Q: The target is Transcription regulator PadR N-terminal domain-containing protein: MTREHTSSSEYAEQLATQLRKGFLAYCVLKTCSHEPKYTSDIITQLRDAELVVVEGTIYPLLSRLQKDGLLSHEWQESEHGPPRKYYKTTDFGDEVVTQVGKKIAALTATMKKL

The starting antibody Fv, numbered sequentially along each chain, is: VH: QVQLQESGPGLVKPSETLSLTCTVSGFSVSSYAWHWVRQAPGKGLEWLGVISKSGSTKYNTPFTSRLTISVDTSKNQFSLKLSSVTAADTAVYYCARSLSGRFDHWGQGTLVTVSS VL: EIVLTQSPDFQSVTPKEKVTITCRASQSVSENLHWYQQKPDQSPKLLIKHVSTLESGIPSRFSGSGSGTDFTLTINSLEAEDAATYYCQQRRTGPATFGQGTKLEIK

Computed backbone of the complex, before any changes:
Amino acid sequence: MTREHTSSSEYAEQLATQLRKGFLAYCVLKTCSHEPKYTSDIITQLRDAELVVVEGTIYPLLSRLQKDGLLSHEWQESEHGPPRKYYKTTDFGDEVVTQVGKKIAALTATMKKL
Amino acid sequence: QVQLQESGPGLVKPSETLSLTCTVSGFSVSSYAWHWVRQAPGKGLEWLGVISKSGSTKYNTPFTSRLTISVDTSKNQFSLKLSSVTAADTAVYYCARSLSGRFDHWGQGTLVTVSS
Amino acid sequence: EIVLTQSPDFQSVTPKEKVTITCRASQSVSENLHWYQQKPDQSPKLLIKHVSTLESGIPSRFSGSGSGTDFTLTINSLEAEDAATYYCQQRRTGPATFGQGTKLEIK
């Protein structure tokens, strides 16, 4: 399918999907910068903030953020099941959250000037 | 293995500032979010506020003008200051750690009495 | 602010009885509802997290249920050591809030 056959709705969704991917990473980092969280609680908090979160998307994202040194994890023992993994931001991750927050604010200001 | 211990004066005069410190052992104070919760004699639990891992604070609405929570990473401590106290501020004060929005570790609590 | 209202405020109970405590939220907290036990002169202890998941070391006679605005803590076959005050707590967004507490005493 060429771009000439893509509807405006389809193309808008493609662009919105790319925007949401970067924004989701920031949201995950931000929520973990407040306090350490289990994966299920990260998902719950993002959904409570009205962000659409699919579990198949979140697990690869957490792995990538950890591999990139923005998150770390620890295990907590569970008496009635397997140990549970929780995430927290690293010092580097906290710095990135602060800087991305400023860039988001700058983008909002730019949009208002257009 | 996480241990939280509140310390500070047990008696504070009205209109003065209530000052408490929570000493954390077993973990770095910079790795978690830390809360203050109080309980007036014979009453229920009242959440006061939090300082996040990143150092941002959030206070329960009635306390926004009087409450300060801060961290001292060199001593592995976090602190509460509540200004302009009255007898209504007499309570047991707890420090607590949160994980995923719930309080999994609590200090033993310290009674602070506000009296002339 | 989300207000949590517990019922009853107080209950005198006999060992081995089933005890039910309710918590009602002024607006939906989804599954962000947790239960604490506080024995006299002690700190609160986390009992149940996310409505129904028992914290490590908590006996299976404790259970939780509910969703949205209506939640229940159940103690099946009460033991004497369960005499305590029980609190529900939420932190969906914003400030954490607690219910007013439910005190259980042994007859």
């Amino acid at each position: 399918m060429t771009r000439e056959h893509t509807s405006s709705s389809e193309y808008a969704e493609q662009l919105a999907t790319q925007l949401r991917k970067g924004f989701l990473a920031y949201c995950v980092l931000k929520t973990c910068s407040h306090e350490p969280k289990y994966t299920s609680d990260i998902i719950t908090q993002l959904r409570d903030a009205e962000l659409v979160v699919v579990e198949g998307t979140i697990y690869p994202l957490l792995s990538r953020l950890q591999k990139d040194g923005l998150l770390s994890h620890e295990w907590q023992e569970s008496e009635h099941g397997p140990p549970r993994k929780y995430y927290k931001t690293t010092d580097f991750g906290d710095e990135v959250v602060t800087q991305v927050g400023k860039k988001i604010a700058a983008l909002t200001a730019t949009m208002k000037k257009l | 293995q996480v241990q939280l211990q509140e310390s500070g004066p047990g008696l504070v005069k009205p209109s003065e500032t209530l000052s408490l410190t929570c000493t954390v052992s077993g973990f770095s104070v910079s790795s978690y979010a830390w809360h203050w919760v109080r309980q007036a004699p014979g009453k229920g639990l009242e959440w006061l506020g939090v300082i996040s891992k990143s150092g941002s604070t959030k206070y329960n609405t009635p306390f926004t003008s009087r409450l300060t929570i801060s961290v001292d990473t060199s001593k592995n401590q976090f602190s509460l200051k509540l200004s302009s106290v009255t007898a209504a501020d007499t309570a047991v004060y707890y420090c607590a750690r949160s994980l995923s929005g719930r309080f999994d570790h609590w200090g033993q609590g310290t009674l602070v009495t506000v009296s002339s | 602010e989300i207000v949590l209202t517990q019922s009853p405020d107080f209950q005198s109970v006999t060992p081995k009885e089933k005890v039910t405590i309710t918590c009602r939220a002024s607006q939906s907290v989804s599954e962000n509802l947790h239960w604490y036990q506080q024995k006299p002169d002690q700190s609160p202890k986390l009992l149940i997290k996310h409505v129904s998941t028992l914290e490590s070391g908590i006996p299976s006679r404790f259970s939780g249920s509910g969703s949205g605005t209506d939640f229940t803590l159940t103690i099946n076959s009460l033991e004497a050591e369960d005499a305590a005050t029980y609190y529900c707590q939420q932190r969906r967004t914003g400030p954490a809030t607690f219910g007013q507490g439910t005190k259980l005493e042994i007859k």

A: Every structure and every effect of a substitution described here is inferred from computational prediction, not measured.

Q: What comes of the first round, heavy-chain Ser31 to Ile and His35 to Lys?

A: The predicted effect is strongly negative. Both original CDR-H1 residues only graze the target, Ser31 at its Pro36 and Lys88, and His35 at its Glu35. The variant cannot be placed reliably, and such faint contacts don't explain why. The starting sequence remains the working design.

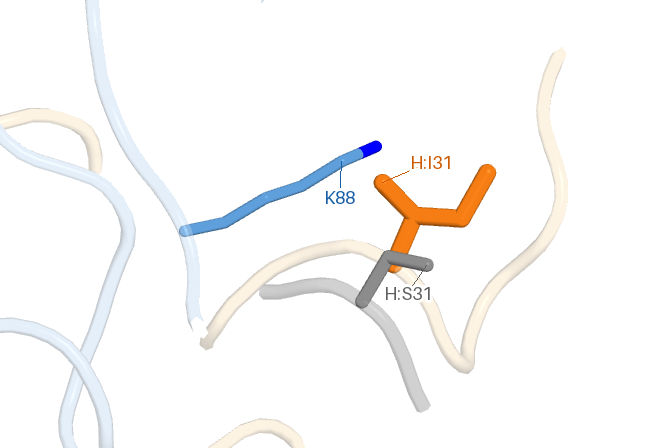
Heavy-chain Ser31 to Ile near target Lys88, with the old side chain gray, the new one orange and the target blue. Each close-up shows one of several predicted models, with close polar atoms joined by dashes; the discussion ignores those that don't recur across predictions.

Q: What about heavy-chain Ser56 to Glu with light-chain Ser56 to Asn?

A: This pair is predicted to be beneficial, and both substitutions enter the working design. Each serine scarcely reaches the target. Now heavy-chain Glu56, in CDR-H2, forms a salt bridge with target Lys30, while light-chain Asn56, in CDR-L2, hydrogen-bonds to the backbone of target Glu77 and Glu79 and rests against the latter. Longer polar side chains seem to close these gaps, though either could account for the gain.

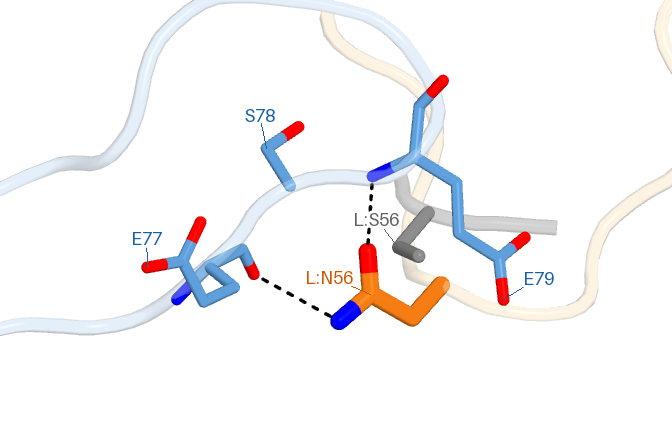
Light-chain Ser56 to Asn beside target Glu77, Ser78 and Glu79.

Q: And light-chain His50 to Lys with Thr53 to Trp, both in CDR-L2?

A: The predicted effect is positive, so both are carried forward. Where His50 hydrogen-bonds to target Asp41, Lys50 forms a salt bridge and adds hydrogen bonds to target Ser40 and Thr44. Thr53 has no consistent partner, whereas the broad ring of Trp53 lies against target Tyr38 and Arg84, and heavy-chain Arg102 stops leaning on that tyrosine. Charge pairing and added buried surface may both contribute.

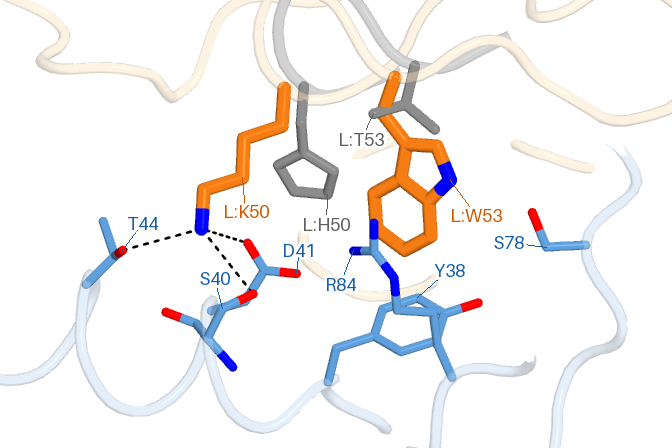
Light-chain His50 to Lys and Thr53 to Trp among target Tyr38, Ser40, Asp41, Thr44 and Arg84.

Q: How do heavy-chain Lys53 to Thr and Ser98 to Gly fare?

A: They are predicted to be strongly deleterious. Lys53, in CDR-H2, hydrogen-bonds to target Thr89 and forms a salt bridge with target Asp94, while Ser98, in CDR-H3, hydrogen-bonds to target Glu35. No dependable arrangement emerges for the variant. Threonine lacks lysine's reach and charge, and glycine has no hydroxyl, but this round cannot separate their effects.

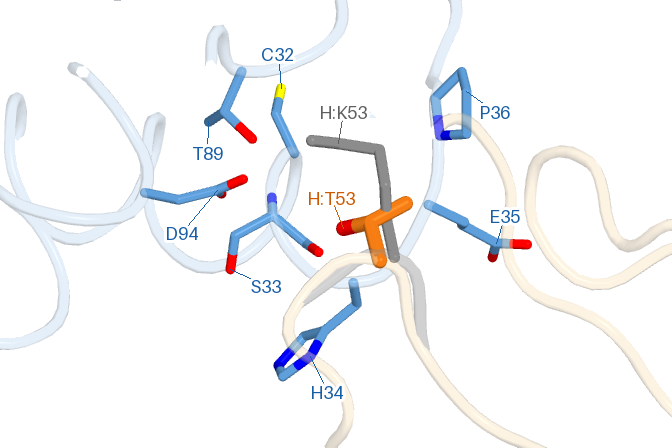
Heavy-chain Lys53 to Thr, overlaid on the earlier design's pose, near target His34, Thr89 and Asp94.

Q: What happens with heavy-chain Leu99 to Val and light-chain Asn56 to Val?

A: A large negative effect is predicted. Heavy-chain Leu99 nestles against target Pro36, Tyr38 and Tyr86, but in this variant valine reaches only the proline. Light-chain Val56 touches target Glu77 but cannot make asparagine's side-chain hydrogen bonds. Heavy-chain Ser54 also lets go of target Ser33, so several losses may add up.

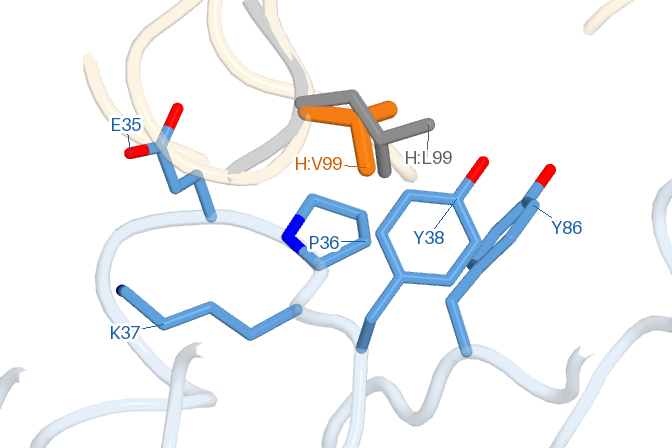
Heavy-chain Leu99 to Val beside target Pro36, Tyr38 and Tyr86.

Q: And heavy-chain Tyr32 to Val with light-chain Leu54 to Ile?

A: That combination is predicted to be highly deleterious. Heavy-chain Val32 still meets target Pro36 but loses tyrosine's hydrogen bond to target Tyr86. Light-chain position 54 contacts target His80 either way. That points tentatively to the tyrosine, though contacts shift elsewhere too, with light-chain Asn32 losing its hydrogen bond to target Asp48.

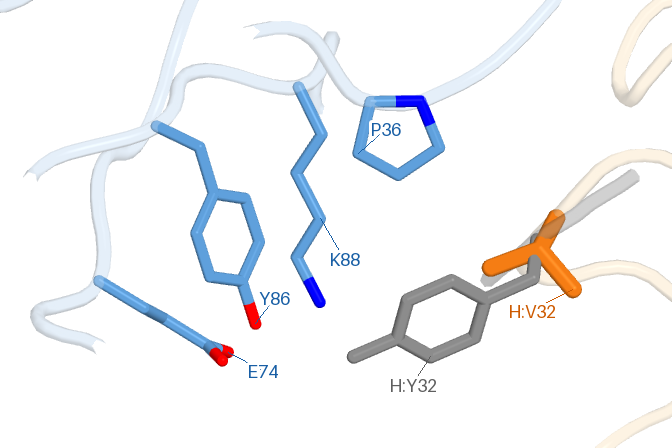
Heavy-chain Tyr32 to Val near target Pro36, Tyr86 and Lys88.

Q: What do heavy-chain Ser52 to Tyr and Glu56 to Thr do?

A: Their predicted effect is sharply negative. Ser52 sits against target His34, and Glu56 pairs with target Lys30. The variant's placement is uncertain, but tyrosine might crowd the histidine, and threonine cannot supply a salt bridge.

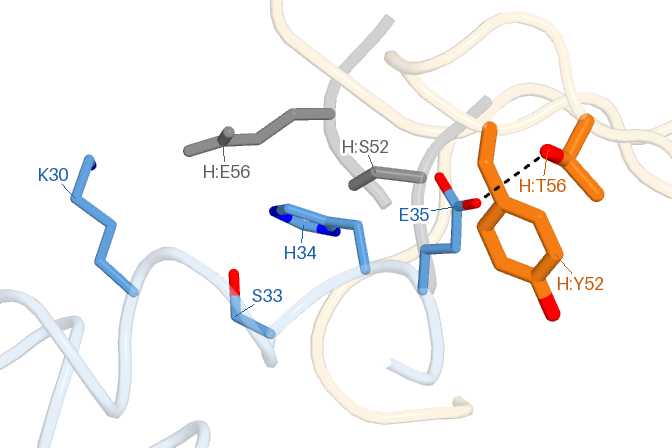
Heavy-chain Ser52 to Tyr and Glu56 to Thr near target Lys30 and His34.

Q: How about heavy-chain Ser100 to Tyr with light-chain Asn32 to Lys?

A: This is predicted to be strongly deleterious. Heavy-chain Ser100 fits closely along a target loop, hydrogen-bonding to the backbone of its Pro36 and Tyr38 and to nearby target Asp41. Light-chain Asn32 bonds to target Asp48. There may be no room for a ring where the serine sits, although without a trustworthy pose that remains an inference.

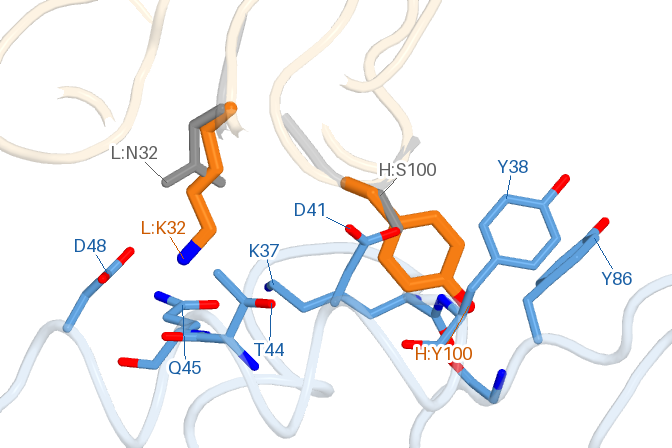
Heavy-chain Ser100 to Tyr and light-chain Asn32 to Lys, overlaid on the earlier pose, near target Tyr38, Asp41 and Asp48.

Q: What follows from heavy-chain Ser98 to Leu and Leu99 to Phe?

A: The predicted effect is large and negative, with no reliable complex. Leucine cannot keep Ser98's hydrogen bond to target Glu35, and phenylalanine may be the wrong shape for the patch formed by target Pro36, Tyr38 and Tyr86.

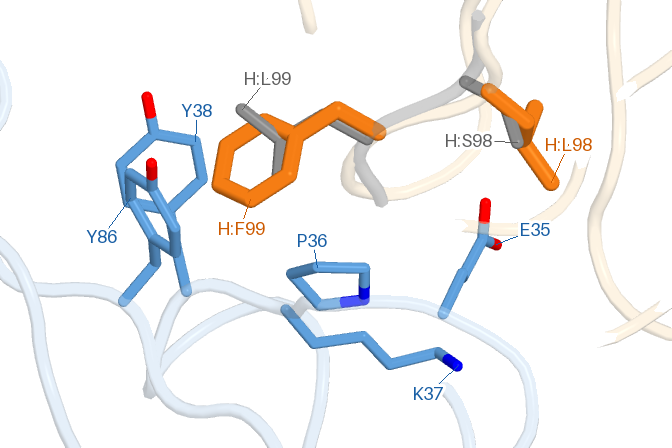
Heavy-chain Ser98 to Leu and Leu99 to Phe, superimposed on the earlier pose, with target Glu35, Pro36, Tyr38 and Tyr86.

Q: And heavy-chain Ser31 to Pro with Ser52 to Val?

A: Together they are predicted to be highly deleterious. Pro31 makes no lasting contact, and Val52 only brushes target His34. Nearby, heavy-chain Tyr32 loses its hydrogen bond to target Tyr86, and heavy-chain Lys53 and Ser54 lose backbone bonds to target His34 and Ser33. Proline and branched valine both restrict the backbone, so they may reshape these loops.

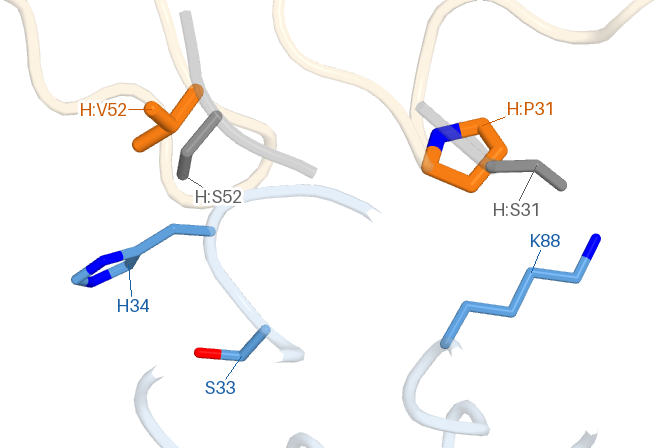
Heavy-chain Ser31 to Pro and Ser52 to Val near target Ser33, His34 and Lys88.

Q: What of heavy-chain Ser100 to Leu with light-chain Arg92 to Tyr?

A: A strongly negative effect is predicted, and the pose is unresolved. Leucine has no hydroxyl for the polar site that heavy-chain Ser100 occupies. In CDR-L3, tyrosine cannot replace the salt bridge from light-chain Arg92 to target Asp48. Either loss could matter.

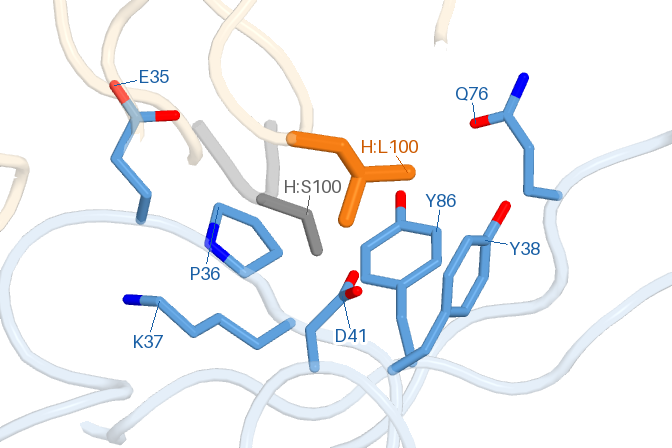
Heavy-chain Ser100 to Leu beside target Pro36, Tyr38 and Asp41.

Q: How does a round with heavy-chain Ser98 to Gly and Ser100 to Lys turn out?

A: It is predicted to be severely deleterious, leaving no credible placement. The serines hydrogen-bond to target Glu35 and Asp41, respectively. Lysine might seem suited to those acids, but it is probably too long for a position so near the target's backbone.

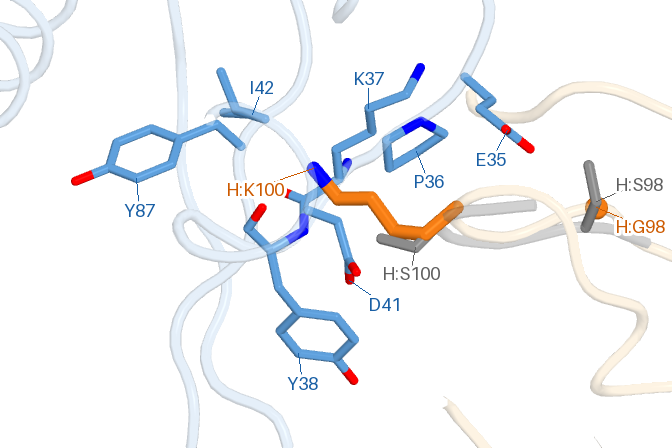
Heavy-chain Ser98 to Gly and Ser100 to Lys, overlaid on the earlier pose, near target Glu35, Pro36 and Asp41.

Q: And heavy-chain Tyr32 to Phe with Lys53 to Glu?

A: The predicted effect is strongly negative. Phenylalanine lacks the hydroxyl for bonding to target Tyr86, and glutamate brings a like charge toward target Asp94, the lysine's partner. Both explanations are plausible, but the modelled complex is too uncertain to check them.

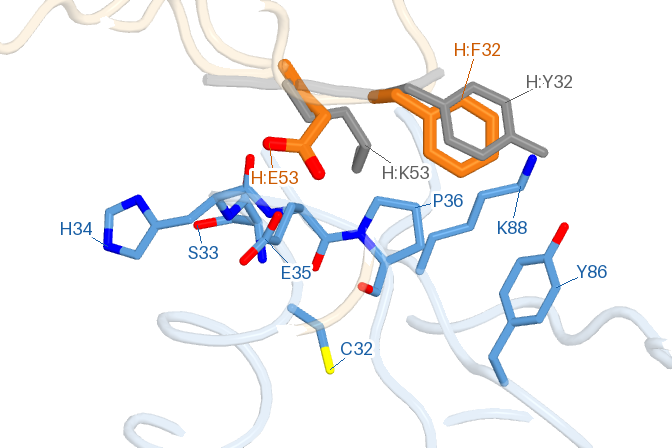
Heavy-chain Tyr32 to Phe and Lys53 to Glu, superimposed on the earlier pose, with target His34, Pro36, Tyr86 and Lys88.

Q: What about heavy-chain Ser100 to Asn with light-chain Lys50 to Thr?

A: This pair is predicted to be highly deleterious and yields no dependable pose. Both original residues engage target Asp41. Threonine gives up the salt bridge, and asparagine, though polar, may not reproduce serine's compact hydrogen-bond geometry.

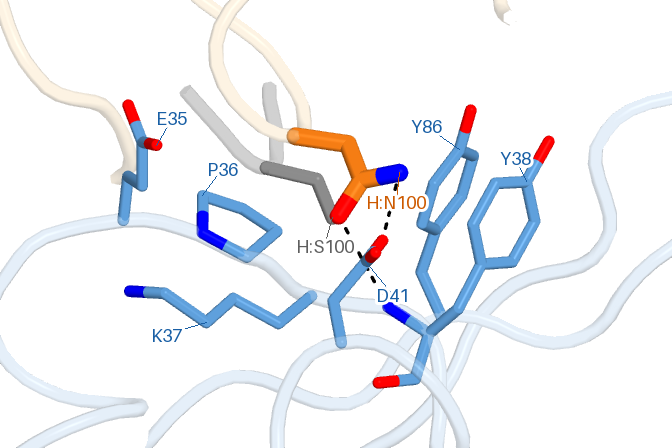
Heavy-chain Ser100 to Asn near target Pro36, Tyr38 and Asp41.

Q: What results from heavy-chain Lys53 to Tyr and light-chain Arg92 to Lys?

A: Here the predicted effect is negative. Heavy-chain Tyr53 spreads over target Ser33 through Pro36 and Lys88 and bonds to the backbone of target Cys32, but abandons target Thr89 and Asp94. Light-chain Lys92 touches target Asp48 without a salt bridge, and heavy-chain Glu56 loses its pairing with target Lys30. The added packing apparently does not repay the lost charge pairs.

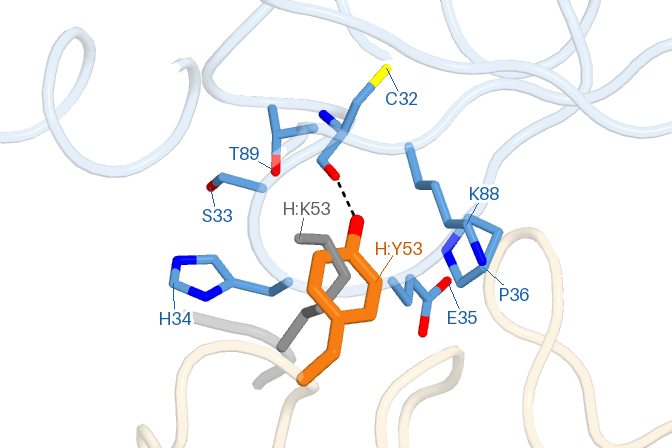
Heavy-chain Lys53 to Tyr among target Cys32, Ser33, His34, Pro36 and Lys88.

Q: And heavy-chain Ser52 to Asn with Leu99 to Val?

A: They are predicted to be deleterious. The immediate contacts don't explain it, since Asn52 gains a hydrogen bond to target His34 and Val99 this time keeps all of leucine's partners. The cost may lie elsewhere in CDR-H2, where heavy-chain Ser54 releases target Ser33 and heavy-chain Glu56 loses its salt bridge.

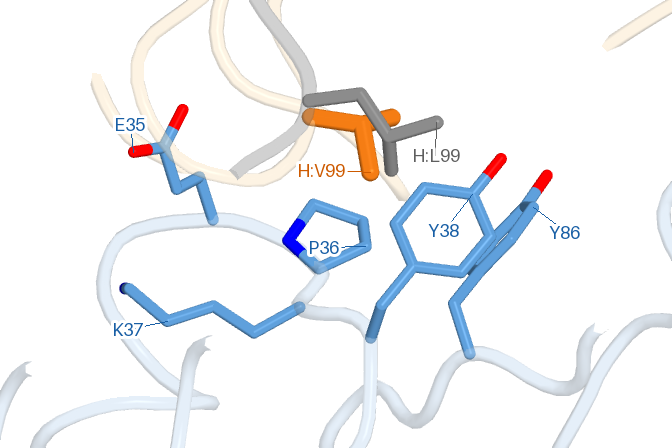
Heavy-chain Leu99 to Val with target Pro36, Tyr38 and Tyr86.

Q: How do heavy-chain Ser98 to Gly and Arg102 to Leu fare?

A: The predicted effect is positive, and both join the working design. Ser98's hydrogen bond to target Glu35 and Arg102's salt bridge to target Asp41 disappear, and the replacements hardly meet the target. However, heavy-chain His35 and the backbone of heavy-chain Ser100 now bond to that glutamate, while heavy-chain Tyr32 settles against target Tyr86. CDR-H3 may seat better, with light-chain Lys50 still satisfying the aspartate. Glycine's acceptance here suggests that its partner substitutions drove the earlier losses.

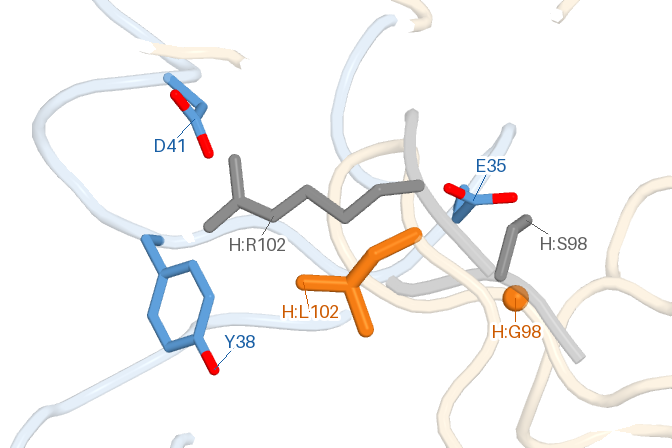
Heavy-chain Ser98 to Gly and Arg102 to Leu near target Glu35, Tyr38 and Asp41.

Q: What about heavy-chain Ser31 to Ala with Ser100 to Arg?

A: That is predicted to be strongly deleterious, with no reliable placement. Ser31 is peripheral, whereas Ser100 follows target Glu35 through Tyr38 and bonds to target Asp41, making arginine's bulk the likelier cause.

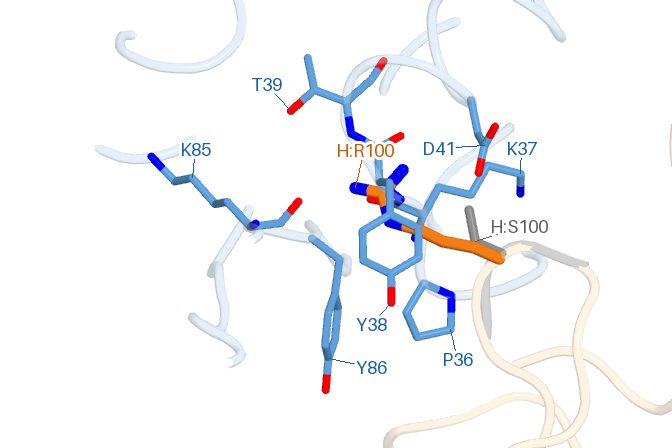
Heavy-chain Ser100 to Arg, overlaid on the earlier pose, near target Pro36, Lys37, Tyr38 and Asp41.

Q: Which design comes out best overall?

A: The one carrying heavy-chain Glu56, Gly98 and Leu102 with light-chain Lys50, Trp53 and Asn56. Their combined predicted effect relative to the start is strongly positive, and the interface is modelled with confidence. Its sequence is: VH: QVQLQESGPGLVKPSETLSLTCTVSGFSVSSYAWHWVRQAPGKGLEWLGVISKSGETKYNTPFTSRLTISVDTSKNQFSLKLSSVTAADTAVYYCARGLSGLFDHWGQGTLVTVSS VL: EIVLTQSPDFQSVTPKEKVTITCRASQSVSENLHWYQQKPDQSPKLLIKKVSWLENGIPSRFSGSGSGTDFTLTINSLEAEDAATYYCQQRRTGPATFGQGTKLEIK

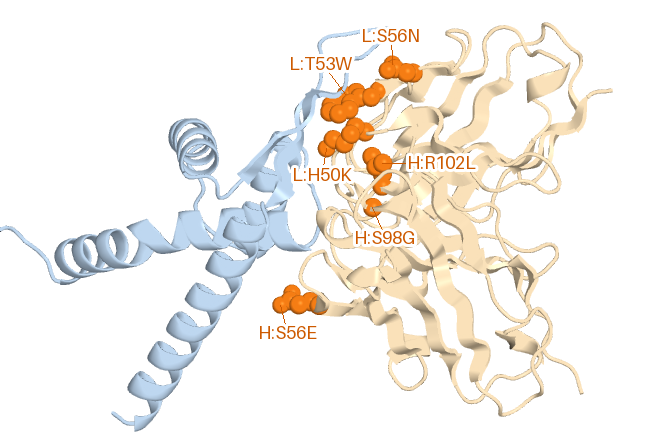
The whole final complex, with the target pale blue, the binder pale orange and side chains that differ from the start as orange spheres.

Q: So what does this target want from a binder?

A: Substitutions come in pairs here, so individual preferences are inferred. At the center, the predictions favor heavy-chain Tyr32 and Leu99 against the patch of target Pro36, Tyr38 and Tyr86, and a small, polar heavy-chain Ser100 along the target's loop. Heavy-chain Gly98 and Leu102 are favored together.

Around that center, they favor complementary charges: heavy-chain Lys53 and Glu56 for target Asp94 and Lys30, and light-chain Lys50 and Arg92 for target Asp41 and Asp48. Light-chain Arg91, never varied, pairs with target Glu35. They also favor an aromatic light-chain Trp53 over target Tyr38 and Arg84, and a hydrogen-bonding light-chain Asn56 beside the backbone of target Glu77 and Glu79.

They argue against enlarging heavy-chain Ser52 or Ser100, replacing heavy-chain Tyr32 or Leu99 even conservatively, and removing the charge of heavy-chain Lys53.